# Mutating a minibinder against a PAS domain-containing protein

The target is a PAS domain-containing protein from Alphaproteobacteria, possibly just one domain of it. Every structure and binding outcome here is a computed prediction, not a measurement.

Target sequence: MLINAETVDLVIDSATSIFSDGHGEFAEMLEQLPAAIYVTDKDGTIIYFNRACVTLSGREPVLGVDKWCVTWKLYTVEGERLPHDECPMAVAIQQRRQIRDVEAVAERPDGSRVNFIPYPTPVFNESGDLSGAVNLLLEVRQADKPRYLRQQAERCRSLANETGSSTLVETLMLMAAKYDEQALRMNR

Starting design, a 66-residue minibinder: MKKEYPEILSFAIELAKKYGGSPEINLEKLFFFIDLIENTGMTVEELKKDENPKEFIKIVKAIAKQ

The two are predicted to dock like this:
């Protein structure tokens, strides 16, 4: 799956707002997301997960008991077993920083495996104290990413030609330029 | 500010459900809707009040059919 960093941040900040800033009226939308998202307390204990987490992991985490990660078994892309207390979420909490660009492999109880990239982000209160963490898990699929991005740019330009709204034309042309630039960076 | 992020995500989900043609939300379309909304620079409320909301929905429908 291809996603820009700004979109990831928007999803994570939305979840942070729901669990840290009292915007609980939006909690149902996290459940509807087709992307796995879960939340921990400051000790790494899982306090929320959505349905997509169950799909990715193949099991039901136990709230208040399971820690660090929703997966059943976790591995590096090199095939080494990763204990949950060494997973990217655990590292993010321990080092008090977000972790990005680290691919991992989940094994489900039925033996199937899925490659994904976690986006763990610690959450701090106004005093700077760790209050918890949010994690977004996105499946990795093999795709011709530069070709996909160029197709998205063309799609944006085509849509821009179909609207009379100057705001939408400007928006779509900006998006097209961003997709083309990203495709060029991947082809270097 | 950050108050806009939950509202943008909620609106994108609403669009994906209403125009997606399936009870299951397609993740790529959802993220494209988020990207579209965010890059307008407009709030969700402004997008809904725009005198030309039909143009925005037309684009959304075109994306959803692909």
């Amino acid at each position: 799956m291809l996603i820009n960093a700004e979109t990831v941040d928007l999803v994570i900040d939305s979840a942070t707002s729901i669990f840290s800033d009292g915007h609980g009226e939006f909690a149902e939308m996290l459940e509807q997301l087709p992307a796995a998202i879960y939340v921990t307390d400051k000790d790494g204990t899982i306090i929320y997960f959505n349905r997509a987490c169950v799909t990715l992991s193949g099991r039901e985490p136990v709230l208040g008991v399971d820690k660090w990660c929703v997966t059943w078994k976790l591995y590096t892309v090199e095939g080494e077993r990763l204990p949950h207390d060494e997973c990217p979420m655990a590292v993010a909490i321990q080092q008090r920083r977000q972790i990005r660009d680290v691919e991992a492999v989940a094994e489900r109880p039925d033996g199937s495996r899925v490659n994904f990239i976690p986006y763990p982000t610690p959450v701090f209160n106004e005093s700077g104290d760790l209050s918890g963490a949010v994690n977004l898990l996105l499946e990795v699929r093999q795709a011709d990413k530069p070709r996909y991005l160029r197709q998205q740019a063309e799609r944006c330009r085509s849509l821009a030609n179909e609207t009379g709204s100057s705001t939408l034309v400007e928006t779509l042309m900006l998006m097209a330029a961003k997709y083309d630039e990203q495709a060029l960076r991947m082809n270097r | 500010m950050k108050k806009e992020y939950p509202e943008i995500l909620s609106f994108a989900i609403e669009l994906a459900k209403k125009y997606g043609g399936s009870p299951e939300i397609n993740l790529e379309k959802l993220f494209f809707f988020i990207d579209l909304i965010e890059n307008t620079g407009m709030t969700v409320e402004e997008l809904k009040k725009d005198e030309n909301p039909k143009e925005f929905i037309k684009i959304v429908k075109a994306i959803a059919k692909q």

The binder meets a mostly helical surface. Its helix 1 lies along the target's Leu10, Ser14, Phe26 and Met29. Helix 2 places Phe31 against the target's Ile3, Thr7, Val11 and Leu138, and Phe32 against its Cys156, Met175 and Tyr179. Helix 4 runs past the target's Arg155, Leu159 and Ser165. Each trial mutates the best design so far, called the baseline.

## I63L

After I63L, in helix 4, how does the binder compare with the baseline?

It is predicted to bind comparably. Ile63 touches the target's Arg155 and Leu159 and makes a backbone hydrogen bond with Arg155. Leucine keeps only Leu159, while the binder's Ile59 gains the target's Leu172, which may compensate. The baseline stands.

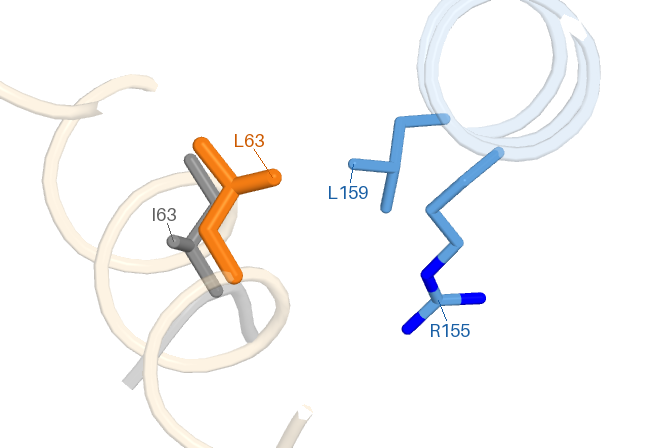
I63L beside the target's Arg155 and Leu159, with the old side chain gray, the new one orange and target residues blue. In every panel, a dashed line is a polar contact in that particular model; the text counts only contacts that most of the models share.

## K58H

Briefly, what does K58H in helix 4 do for binding?

It has no clear predicted effect. Lys58 hydrogen-bonds to the backbone of the target's Glu162, whereas the shorter histidine rests against that residue. The binder's Ile59 again gains the target's Leu172. The lysine's bond seems replaceable, but the mutation is not adopted.

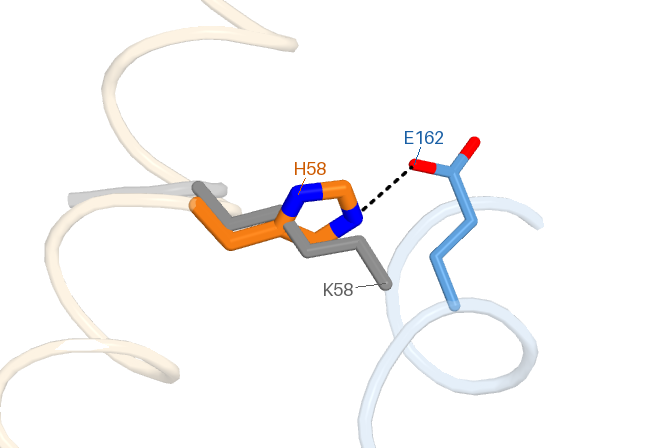
K58H next to the target's Glu162.

## E7F/I8Y/S10L/E55H

Does E7F/I8Y/S10L/E55H make the complex less stable?

Yes, it is predicted to be less stable, and the set is dropped. In helix 1, Glu7 and Ser10 touch the target's Phe26, and Ile8 its Leu10. In helix 4, Glu55 hydrogen-bonds to the target's Thr163. Added bulk or the loss of that bond could be responsible, but the variant cannot be placed reliably and no single mutation can be blamed.

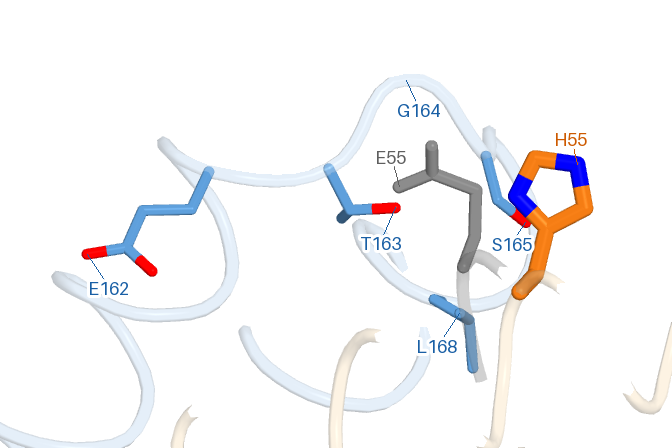
E55H, overlaid on the earlier design's pose, near the target's Glu162, Thr163, Gly164, Ser165 and Leu168.

## P6R

Would P6R, in helix 1, make a stronger or weaker binder?

Neither, by prediction. Arginine keeps the proline's contacts with the target's Ser14 and Phe26, reaches its Ser17 and forms a salt bridge with its Asp21. The cost of ordering and dehydrating a long, charged side chain may cancel the gain. Pro6 stays.

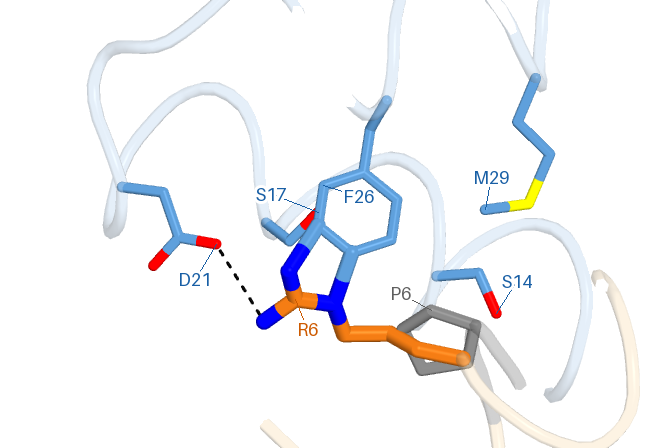
P6R among the target's Ser14, Ser17, Asp21, Phe26 and Met29.

## N52Y

Which binds more strongly, N52Y or the baseline?

The baseline, by a wide predicted margin, so Asn52 remains. This helix 4 residue only grazes the target's Ser165, and the tyrosine variant has no dependable pose. The ring might crowd the target or disturb the binder's own helix, but so faint a contact does not explain the loss.

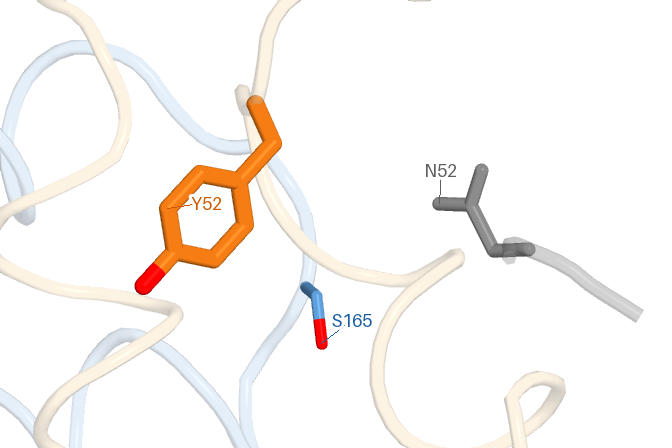
N52Y, overlaid on the earlier design's pose, beside the target's Ser165.

## Y5H

Would I regret ordering Y5H, in helix 1?

No, it is expected to improve binding. Histidine preserves the tyrosine's packing against the target's Leu10 and Asp13 and its backbone hydrogen bond with Ser14. It also adds a hydrogen bond to Asp13. A compact ring that can donate to this carboxylate is the likely advantage, and Y5H enters the baseline.

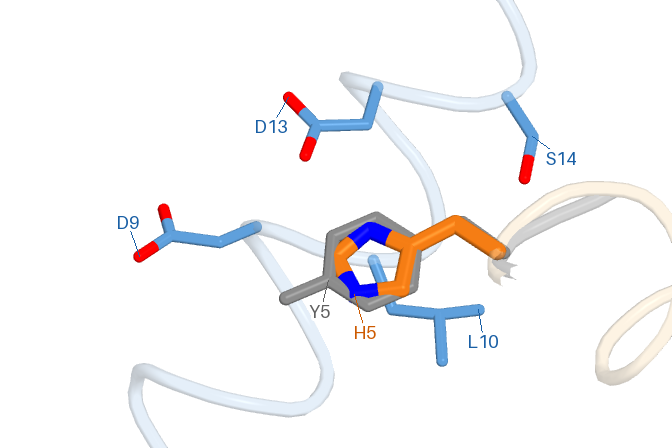
Y5H with the target's Asp9, Leu10, Asp13 and Ser14.

## F33L/D35E

How does the binder fare against the baseline with F33L/D35E in helix 2?

It is predicted to bind far better, and both mutations carry forward. In the outgoing baseline, Asp35 touches the target's Met175 and hydrogen-bonds to its Asn4. The longer glutamate keeps Met175 and bonds to the target's Tyr179 instead. Nearby, the binder's Leu9 and Phe31 gain the target's Val11, although some other contacts go.

Neither side chain at binder position 33 steadily touches the target, but leucine could change how the binder's helices settle. The credit belongs to the pair.

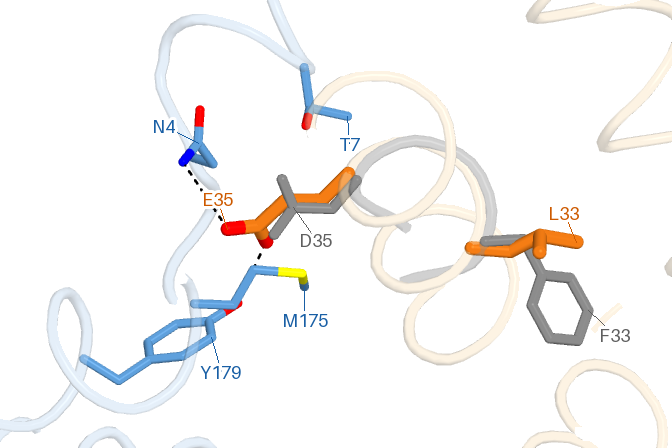
D35E and F33L, shown with the target's Asn4, Thr7, Met175 and Tyr179.

## E28Q

In short, what does E28Q in helix 2 mean for binding?

It impairs predicted binding and is discarded. Glu28 lies against the target's Met1, while glutamine only brushes the target's Arg141 and Tyr148. The binder's helix 4 also loses contact with the target's Leu159 and Glu162. With arginine nearby, negative charge may matter, though this baseline shows no salt bridge from Glu28.

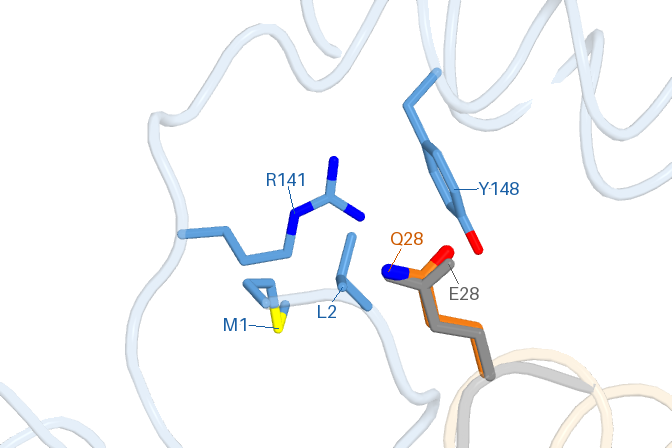
E28Q near the target's Met1, Leu2, Arg141 and Tyr148.

## F32M

Does F32M, in helix 2, destabilize the association?

Yes, the modelled association is less stable. Phe32 spans the target's Arg155, Cys156, Leu159 and Met175, of which methionine retains only Met175. The binder's Glu35 loses its bond to the target's Tyr179, and Leu36 leaves the target's Thr171 and Leu172. Gains elsewhere do not make up for this. A broad, rigid ring probably fills the site better than a flexible chain, and Phe32 is kept.

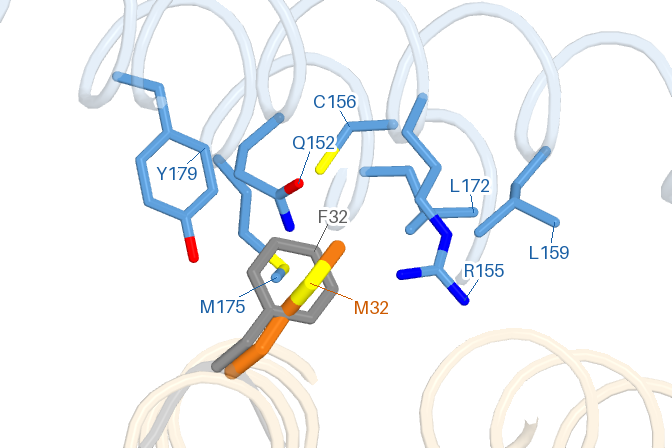
F32M amid the target's Gln152, Arg155, Cys156, Leu159, Leu172, Met175 and Tyr179.

## I13W/N39Y

Would you call the I13W/N39Y binder stronger or weaker?

Weaker, according to the prediction, so neither mutation is kept. In helix 1, tryptophan extends Ile13's contacts with the target's Met29 and Gln32 to its Leu33 and Pro34. In helix 2, tyrosine adds the target's Leu174 but gives up Asn39's hydrogen bond to its Lys178.

Meanwhile the binder's Leu9, Lys17 and Ile25 lose packing against the target's Val11, Gln32 and Pro34, respectively. The larger rings may displace their neighbours, though their effects cannot be separated.

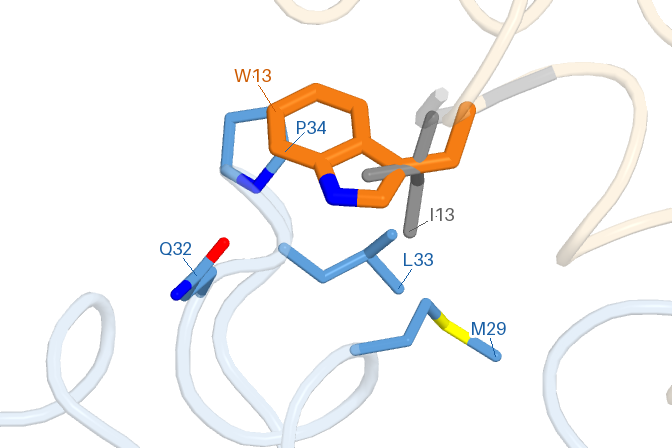
I13W against the target's Met29, Gln32, Leu33 and Pro34.

## K3E

How does K3E, in helix 1, rank against the baseline?

Their predicted binding looks equivalent. Neither lysine nor glutamate holds a lasting contact with the target, which probably explains why reversing the charge matters so little. The baseline is unchanged.

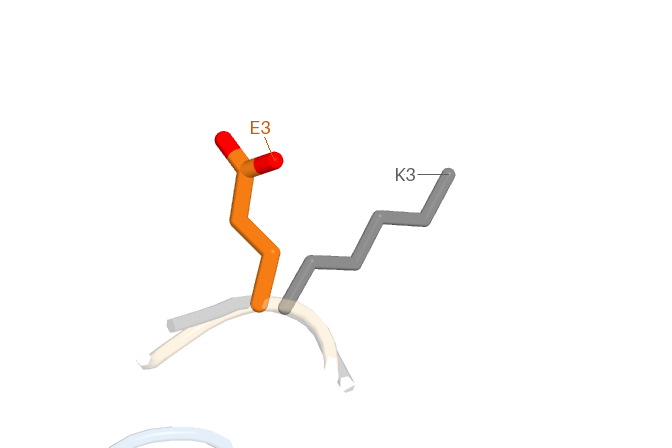
K3E, with no target residue close enough to draw.

## Q66F

Is Q66F, at the binder's C-terminus, an order I'd regret?

Not really, as expected binding is about the same. Gln66 touches and hydrogen-bonds to the target's Arg155. Phenylalanine keeps the contact, bonds through the backbone and reaches the target's Leu159. However, the binder's Ile63 loses Leu159 and its Phe32 loses Arg155, suggesting that packing is merely redistributed. Gln66 stays.

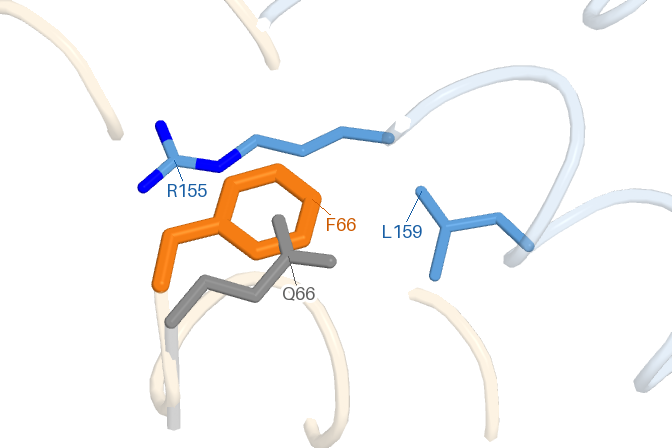
Q66F beside the target's Arg155 and Leu159.

## L9F/F32W/L36G/E38F

Following L9F/F32W/L36G/E38F, how does binding compare with the baseline?

It is predicted to be far worse, and the set is rejected. In helix 1, Leu9 fits against the target's Val11, Ser14 and Met29. In helix 2, Phe32 and Leu36 flank the target's Met175, and Glu38 hydrogen-bonds to its Thr7.

Larger rings may overfill these sites, while glycine removes the leucine's packing and tends to weaken a helix. No trustworthy pose emerges, so these explanations remain guesses.

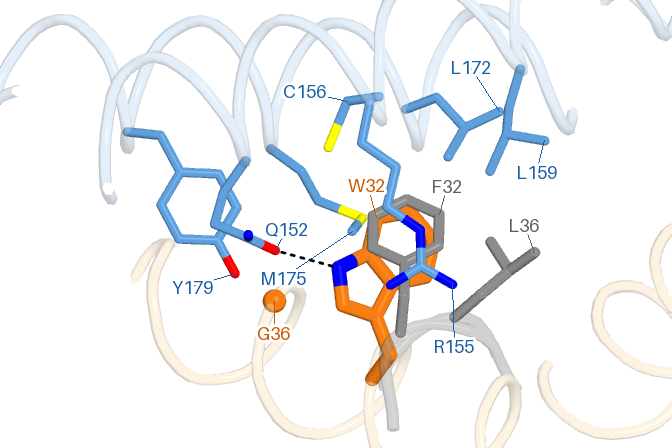
F32W and L36G with the target's Gln152, Arg155, Cys156, Leu159, Leu172, Met175 and Tyr179.

## I63L

Briefly, what does I63L do on the present baseline?

It improves predicted binding and is adopted. Ile63 now touches only the target's Leu159, and leucine shifts to its Arg155. The binder's Ala62 takes over the target's Glu162 from Ile59, Lys2 gains the target's Asp13, and Gln66 loses its packing against Arg155.

These trades do not clearly explain the gain. Since I63L made little difference in the starting design, its benefit seems to depend on the mutations accepted since.

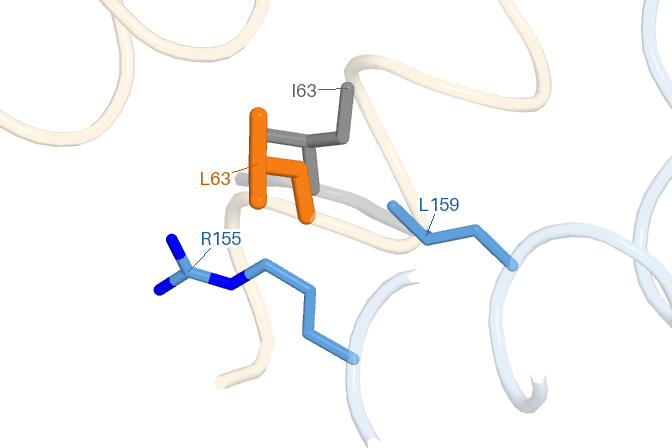
I63L with the target's Arg155 and Leu159.

## M1S/E28D/E38L/P53R

Does M1S/E28D/E38L/P53R make the association less stable?

No, it is computed to be more stable, and the whole set is kept. In helix 2, Glu28 by now forms a salt bridge with the target's Arg155 and hydrogen bonds with its Tyr148 and Gln152. Aspartate retains the bridge and the Tyr148 bond, but loses Gln152 and a contact with the target's Met1. Unlike the earlier glutamine, it preserves the charge.

Glu38 sits close to the target's like-charged Glu6. Leucine removes that repulsion and still touches the target's Glu6 and Leu10, at the cost of a hydrogen bond to its Thr7. This is a plausible source of the gain, but no variant isolates it. Binder positions 1 and 53 have no persistent target contact before or after.

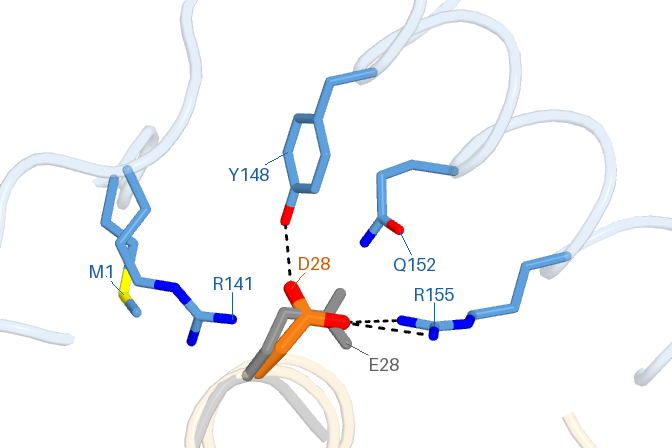
E28D among the target's Met1, Arg141, Tyr148, Gln152 and Arg155.

## The resulting design

Which design comes out best overall?

It is the one carrying M1S/Y5H/E28D/F33L/D35E/E38L/P53R/I63L. It is predicted to bind far better than the start, with a confidently modelled interface.

Final sequence: SKKEHPEILSFAIELAKKYGGSPEINLDKLFFLIELILNTGMTVEELKKDENRKEFIKIVKALAKQ

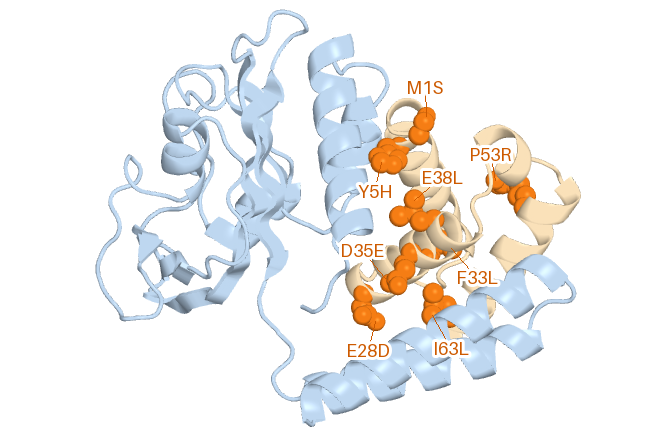
The whole final complex, with the target pale blue, the binder pale orange and side chains that differ from the start as orange spheres.

## What the target wants

What do the predictions favor in a binder?

They favor a hydrophobic core on helix 2. Phe32 covers the target's Cys156, Leu159 and Met175, with Leu36 against its Leu168 and Leu172, and Phe31 against its Ile3 and Leu138. Of these, only Phe32 is tested alone, and it outperforms methionine. Aliphatic side chains at binder positions 9, 13, 59 and 63 extend the packing on either side.

Around that core, they favor matched polar groups: histidine at binder position 5 for the target's Asp13, and an acid at 28 near its Arg155. Glu35, reaching the target's Tyr179, and the uncharged Leu38, beside its Glu6, also belong to the best design, though each arrives with other mutations.

The predictions argue against neutralizing binder position 28, putting tyrosine at 52, or adding several bulky side chains at once, especially together with glycine at 36. New contacts at binder positions 6 and 66 bring no clear predicted gain, so each contact is best weighed against what its neighbours lose.